Reading the interface between a minibinder and a helicase domain

The target is a UvrD-like helicase C-terminal domain-containing protein from Actinomycetes: MRSSGIVPWDLAVTPTALTDATVQAVQRLQQRWSSGTVGVIAPEARIAGLRAALNSVPVLTATQFKGLEWDATVLVDPDGIAGEPRGWNGLYVALTRCTQELGQIRVV

The starting binder has 77 residues: HPPSRSEAIDALIEFRFEIRVEYPESPNGSRYLRIGVKKFIEEYFKVRAEGEEISAEELKRRSRRLLEEAVRKIEAQ

Here is the predicted structure of the unmutated complex.
């Protein structure tokens, strides 16, 4: 079985552009994974804002993400996730639960 | 100086993808992914605590070697 050549992607955005960039990323992933599951993982502080703009996919914290598997995920503000009380354990969860395509949106 | 948090996070995400390419969905693939990500995180904190001056790319290469050692031990059993 040959491995795929899927390369991780990332996008750096300003804080005011974060929600729109996440919406666009989710739309592209839903097109690529139309028969699969797409999820968003984000720091706790960003969940309410993202959920207000995204009603078609789960938007979860690292704790909520645990025990689930996804075809594709958008990792929102990984630096913010690492700065939470769970710290890098949250990143560990985020990075080990996605089976196919993972990308990040960093806030600069 | 050691890599910044942002640099280490970017390298970790790249490393995670490399593990998926090297060890695709197989009986041990998910195990190796978890081991590799954990080894990277442990190495990053050691490098920061000791003030070791390595690049994020070298941190990734070191983490890959540690994963490969663990894989060899598991597969030898």
């Amino acid at each position: 079985m040959r491995s795929s050549g899927i390369v991780p992607w990332d996008l750096a955005v300003t804080p005011t552009a974060l929600t729109d960039a996440t919406v666009q990323a989710v739309q592209r992933l839903q097109q690529r994974w139309s028969s699969g599951t797409v999820g968003v993982i984000a720091p706790e502080a960003r969940i309410a804002g993202l959920r207000a703009a995204l009603n078609s996919v789960p938007v979860l914290t690292a704790t909520q993400f645990k025990g689930l598997e996804w075809d594709a995920t958008v990792l929102v503000d990984p630096d913010g996730i690492a700065g939470e009380p769970r710290g890098w354990n949250g990143l560990y969860v985020a990075l080990t639960r996605c089976t196919q395509e993972l990308g990040q949106i960093r806030v600069v | 100086h050691p890599p910044s948090r942002s640099e280490a996070i970017d390298a970790l995400i790249e490393f995670r993808f490399e593990i998926r390419v090297e060890y695709p969905e197989s009986p041990n693939g998910s195990r190796y992914l978890r081991i590799g990500v954990k080894k990277f995180i442990e190495e990053y904190f050691k490098v920061r605590a000791e003030g070791e001056e390595i690049s994020a790319e070298e941190l990734k290469r070191r983490s890959r070697r540690l994963l490969e050692e663990a894989v060899r031990k598991i597969e030898a059993q």

The site combines a helical surface of the target, bearing W88, L91, Y92, L95 and T96, with nearby strands and loops. Binder helix 1 runs from target D79 past L95 to the loops around P8 and T99, while helix 2 lies against target W88, Y92 and T96. All structures and outcomes here come from computation, and no affinity has been measured. Each design is made from the running best, initially the starting binder, and compared with it. Changes are always to the binder.

Problem. What does F17->I do in helix 1?

Solution. It is expected to reduce affinity greatly. F17 rests against target P8, and with isoleucine the binder has no reliable placement. Flat rings pair well with proline, so a side chain that branches close to the backbone may be the wrong shape here. The change is dropped.

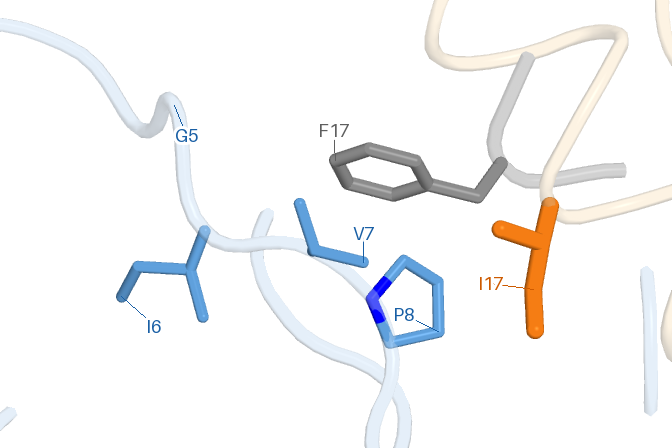
F17->I beside target G5, I6, V7 and P8, with the old side chain gray, the new one orange and target residues blue. These views use one predicted model apiece and draw its polar contacts as dashes; a bond that most other predictions lack is treated as absent in the text.

Problem. How do R16->L, F17->L and F45->H fare together?

Solution. They are expected to reduce affinity and are not kept. L16, L17 and H45 still meet target L95, P8 and W88, respectively, but leucine cannot make arginine's hydrogen bonds to the backbone of target L95 and C98. That loss is a plausible cause, although the design does not isolate it.

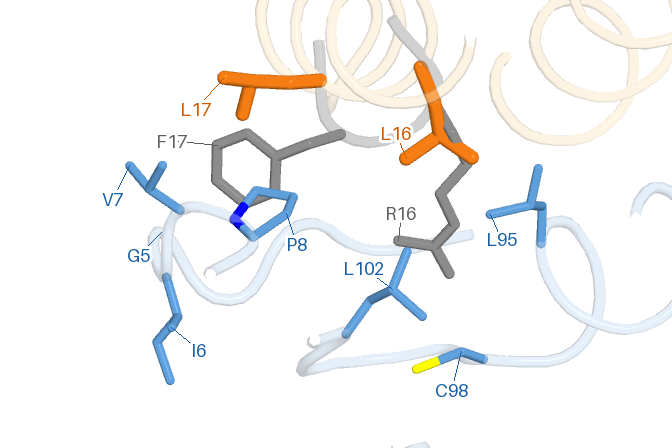
R16->L and F17->L with target P8, L95 and C98.

Problem. What follows from D10->Y in helix 1?

Solution. Predicted affinity is about the same, and the running best stays. Binder D10 forms a salt bridge with target R106, whereas the tyrosine leans on the target's own D10. The salt bridge may be dispensable, or the new packing may offset its loss.

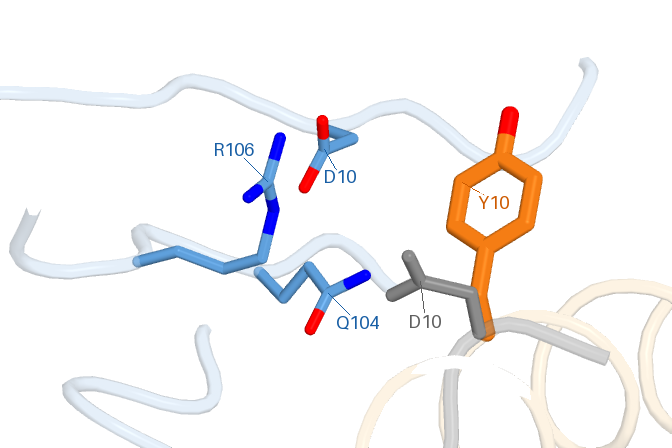
D10->Y with target D10, Q104 and R106.

Problem. Suppose helix 1 takes I13->S, R16->L and F17->P. What happens?

Solution. A large reduction in affinity is expected. The original residues touch target P8, L95, C98 and Q104, and the new design cannot be placed with confidence. Serine offers less nonpolar surface, leucine lacks side-chain hydrogen bonds and proline can distort a helix, so any of them may contribute.

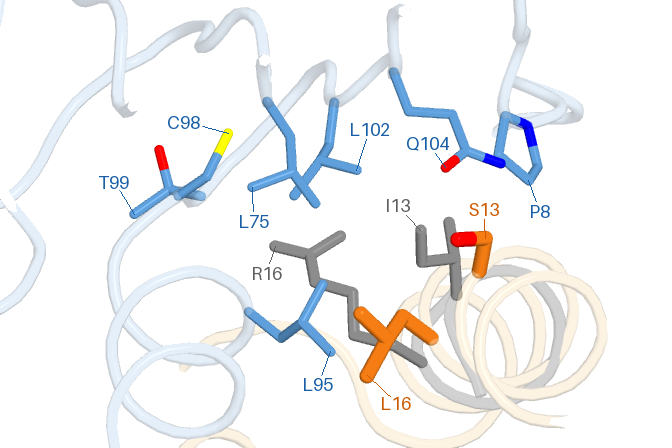
R16->L and I13->S, overlaid on the earlier pose, with target L95, C98 and Q104.

Problem. What is the effect of R16->I, E25->I and Y44->L?

Solution. The set is expected to reduce affinity sharply, and no convincing complex emerges. Loop residue E25 only grazes target T99, while R16 bonds to the target backbone and Y44, in helix 2, lies against target W88. Losing the latter contacts seems the likelier cause.

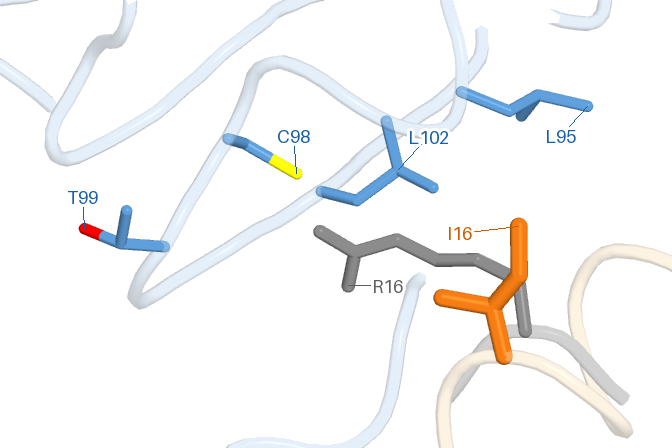
R16->I with target L95, C98, T99 and L102.

Problem. How does the binder respond to I13->P, R20->K and I41->F?

Solution. Predicted affinity is greatly reduced, and the binding arrangement becomes uncertain. Beforehand, I13 meets target L95 and Q104, R20 bonds to the backbone of target T99, and I41 touches target W88 and Y92. Proline within helix 1 is a natural suspect, but the shorter lysine or bulkier phenylalanine could also matter.

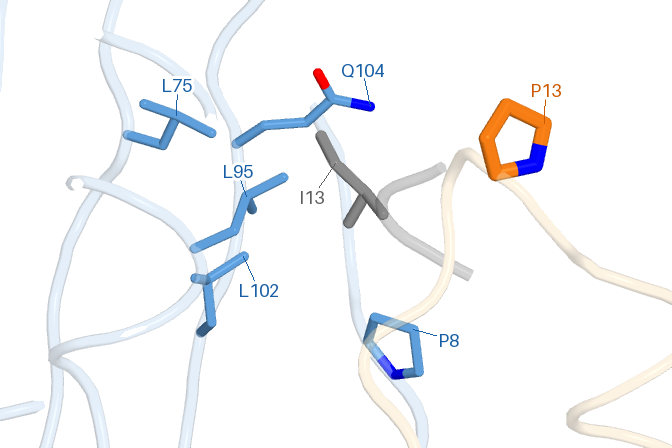
I13->P, overlaid on the earlier pose, with target L95, L102 and Q104.

Problem. What comes of L33->I in helix 2?

Solution. This change is expected to reduce affinity greatly, so the starting binder remains the running best. L33 only brushes target L95 and T96, yet its isomer leaves no dependable model of the complex. The contacts do not explain so large an effect.

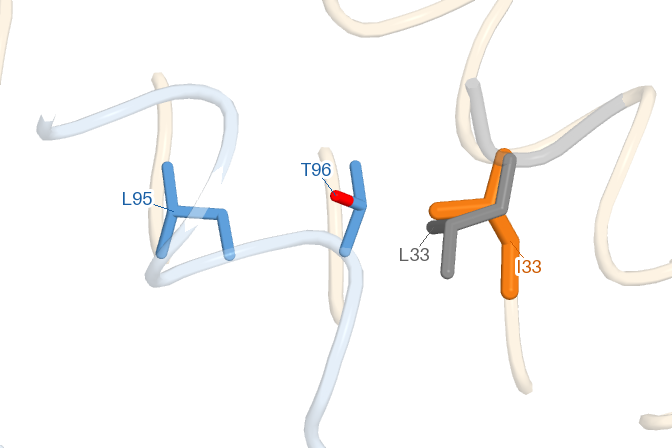
L33->I, overlaid on the earlier pose, with target L95 and T96.

Problem. What do P3->I and P24->A in the loops do alongside R34->K in helix 2?

Solution. They are expected to enhance affinity greatly, and all three enter the running best. Position 3 makes no steady contact before or after, while A24 now lightly touches target M1 and S3. K34 keeps arginine's contact with target T96 but not with Y92. Elsewhere, binder R5 gains target A82, binder I13 gains target P8, and binder R16 trades a backbone hydrogen bond from target C98 to R97, while binder I9 and L12 lose some packing. Removing the prolines may let the helices settle differently, but no single change can take the credit.

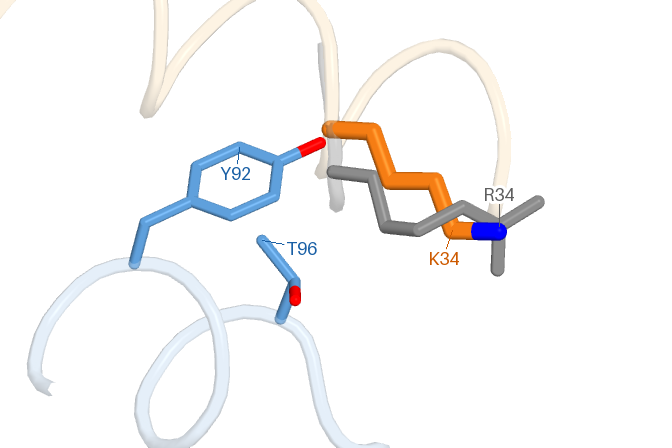
R34->K with target Y92 and T96.

Problem. How does V37->P in helix 2 compare with the new running best?

Solution. Expected affinity is much reduced. V37 sits against target Y92 and T96, and the proline design finds no reliable position. Proline lacks the backbone hydrogen that a helix needs for its internal bonding, so it probably disturbs this contact surface.

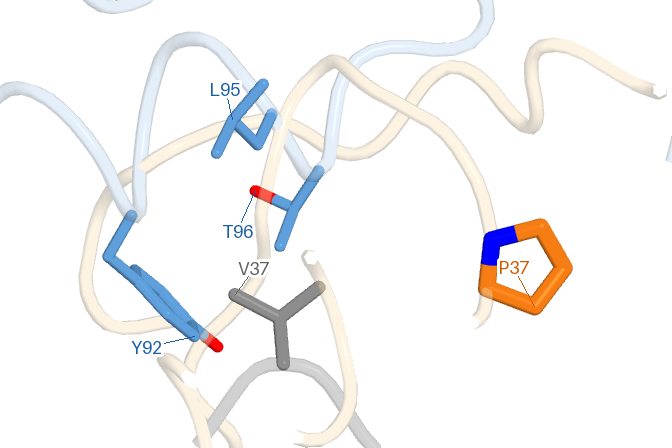
V37->P, overlaid on the earlier pose, with target Y92, L95 and T96.

Problem. Where do V21->A, I41->V and Y44->E lead?

Solution. They are expected to reduce affinity steeply, leaving the placement unresolved. V21 scarcely reaches target S3, but I41 covers target W88 and Y92, and Y44 also meets W88. A smaller side chain and a negative charge probably suit this aromatic patch poorly, though their effects cannot be separated.

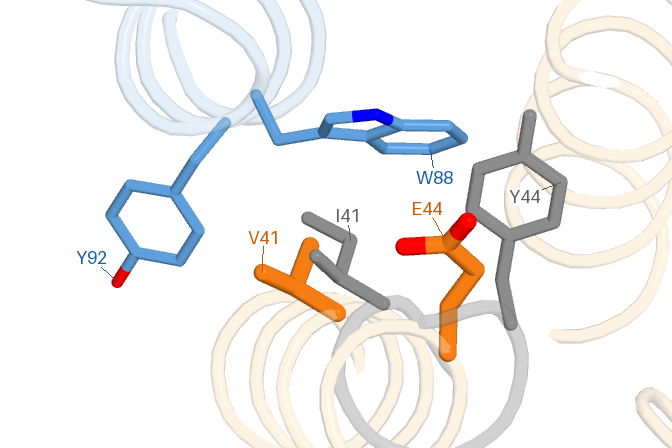
I41->V and Y44->E with target W88 and Y92.

Problem. What happens with A8->L in helix 1?

Solution. The prediction is a large reduction in affinity. Alanine skims target W88, whereas leucine skims target L95. Binder I13 loses target L95, binder Y44 loses target W88, and binder R16 loses its bond to the backbone of target T99. The extra bulk seems to unsettle both helices at the interface.

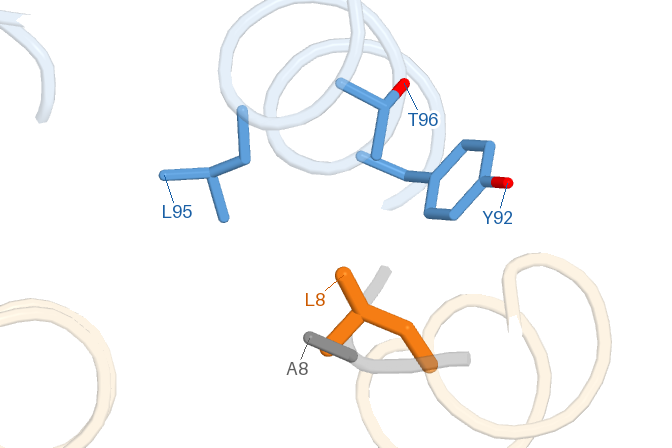
A8->L, with the old binder overlaid on the new pose, near target Y92, L95 and T96.

Problem. What does R16->V do on its own?

Solution. It is expected to reduce affinity greatly. In the running best, R16 hydrogen-bonds to the backbone of target L95, R97 and T99 and lies along L95 and L102. Valine retains only the packing against L95, and new contacts by binder I9 and L12 do not compensate. This isolated change suggests that arginine's reach and hydrogen-bonding tip matter.

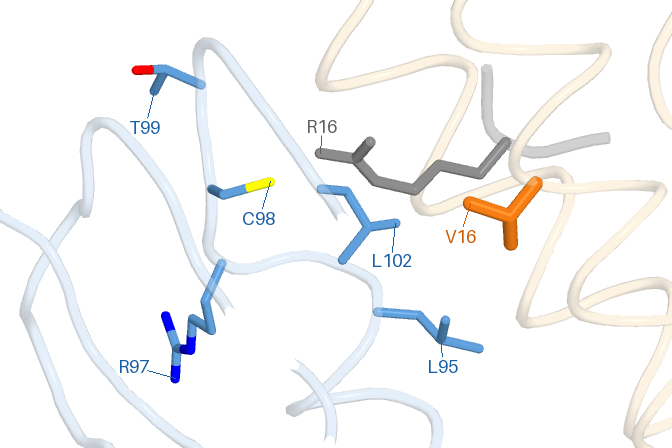
R16->V with target L95, R97, T99 and L102.

Problem. What is the result of R16->D, R20->I and G29->M?

Solution. Predicted affinity is severely reduced, with no trustworthy complex. G29 hardly touches target M1, but R20 bonds to the backbone of target R2, C98 and T99, next to the bonds from binder R16. Neither aspartate nor isoleucine has a side chain that can donate such bonds, which may account for the result.

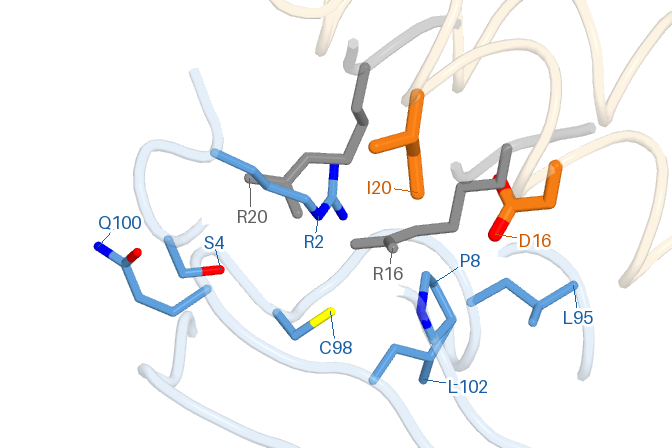
R20->I and R16->D with target R2, L95, C98 and L102.

Problem. How do S6->A, I9->K and F45->P affect the design?

Solution. Together they are expected to reduce affinity greatly, and the binder's position is no longer clear. S6 is marginal to target D79, but I9 nestles among target P78, W88 and L91, and F45 meets W88. A charge in that nonpolar patch and a proline in helix 2 are both plausible liabilities.

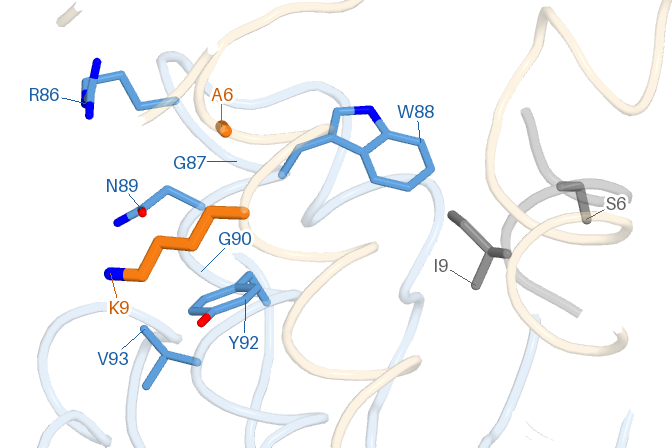
I9->K and S6->A, overlaid on the earlier pose, with target W88, N89 and Y92.

Problem. What about I9->Y alone?

Solution. A large reduction in affinity is expected. Isoleucine fits against target P78, W88 and L91, while tyrosine yields no credible bound arrangement. Its longer ring and polar tip may not suit a space that appears to prefer a compact nonpolar group.

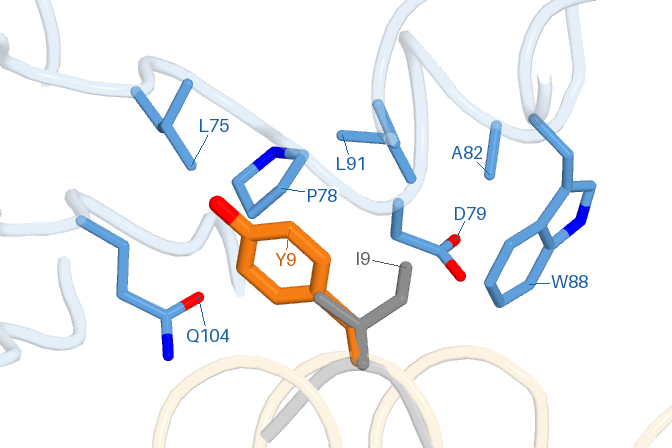
I9->Y, overlaid on the earlier pose, with target P78, W88 and L91.

Problem. How does a design with S6->R, A8->Y and S30->A fare?

Solution. It is expected to reduce affinity sharply. Like serine, R6 only grazes target D79, now with V108 as well. Y8 loses alanine's faint contact with target W88, and A30 loses serine's with target M1 and C98. The binder shifts, and its R5 gives up target A82, W88 and the bond to the backbone of D79. Added bulk early in helix 1 may cause the shift.

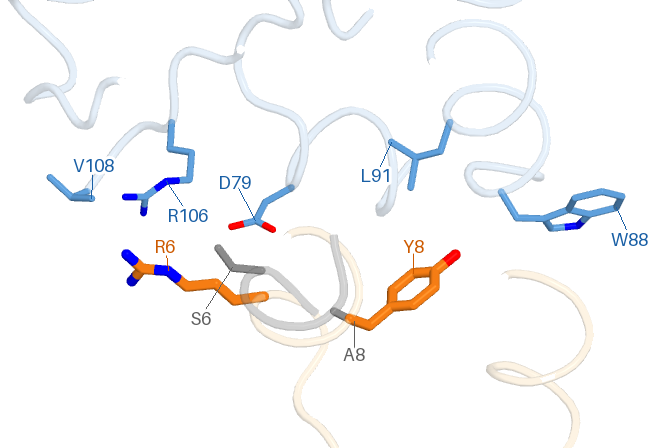
S6->R and A8->Y with target D79, W88 and V108.

Problem. What does F17->H do in helix 1?

Solution. It is expected to enhance affinity and joins the running best. F17 spreads over target G5, I6, V7 and P8, whereas histidine touches just V7 and P8. Binder R20 gains a hydrogen bond to target S3, and binder R16 gains one to the backbone of target C98 while losing those to R97 and T99. Histidine keeps the flat ring that isoleucine, leucine and proline lack, and its smaller, more polar form may suit this loop better.

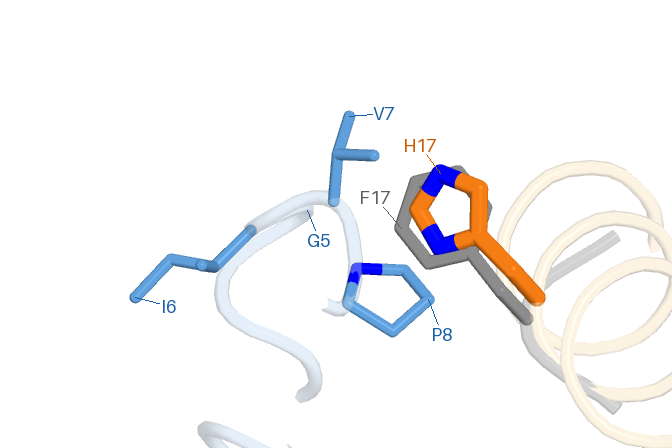
F17->H with target G5, I6, V7 and P8.

The best design overall carries P3->I, F17->H, P24->A and R34->K, which together are expected to enhance affinity greatly over the start. Its complex is predicted with confidence, and its sequence is: HPISRSEAIDALIEFRHEIRVEYAESPNGSRYLKIGVKKFIEEYFKVRAEGEEISAEELKRRSRRLLEEAVRKIEAQ

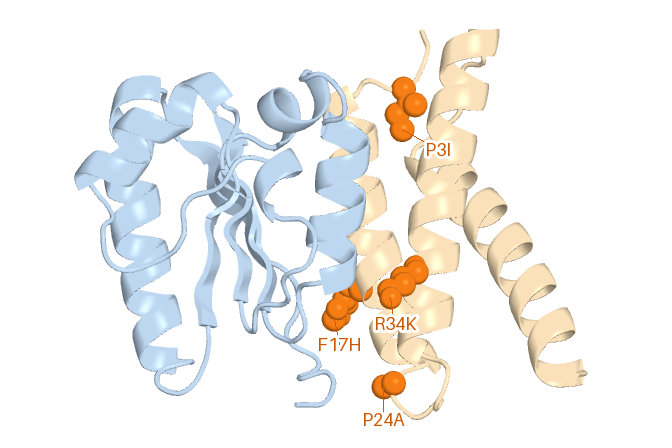
The final complex, with the target pale blue, the binder pale orange and side chains that differ from the start as orange spheres.

The predictions favor a binder that covers the target's nonpolar surface and hydrogen-bonds to the adjoining backbone. On binder helix 1, this means compact hydrophobic I9 against target P78, W88 and L91, with binder L12 and I13 continuing the strip. Long hydrogen-bond donors, R16 and R20, reach the target backbone from L95 to T99, with the clearest evidence for R16. Position 17 favors a ring, histidine over phenylalanine, beside target V7 and P8. Binder R5 pairs with target D79, though it is never varied.

On helix 2, the modelled interface uses nonpolar V37 and I41 and aromatic Y44 and F45 around target W88 and Y92. Binder I3, A24 and K34 are supported only as a group, and position 10 tolerates tyrosine. The predictions argue against proline in the contacting helices, extra bulk at position 8, large or charged groups at 9, short replacements for R16, and isoleucine at 17 or 33.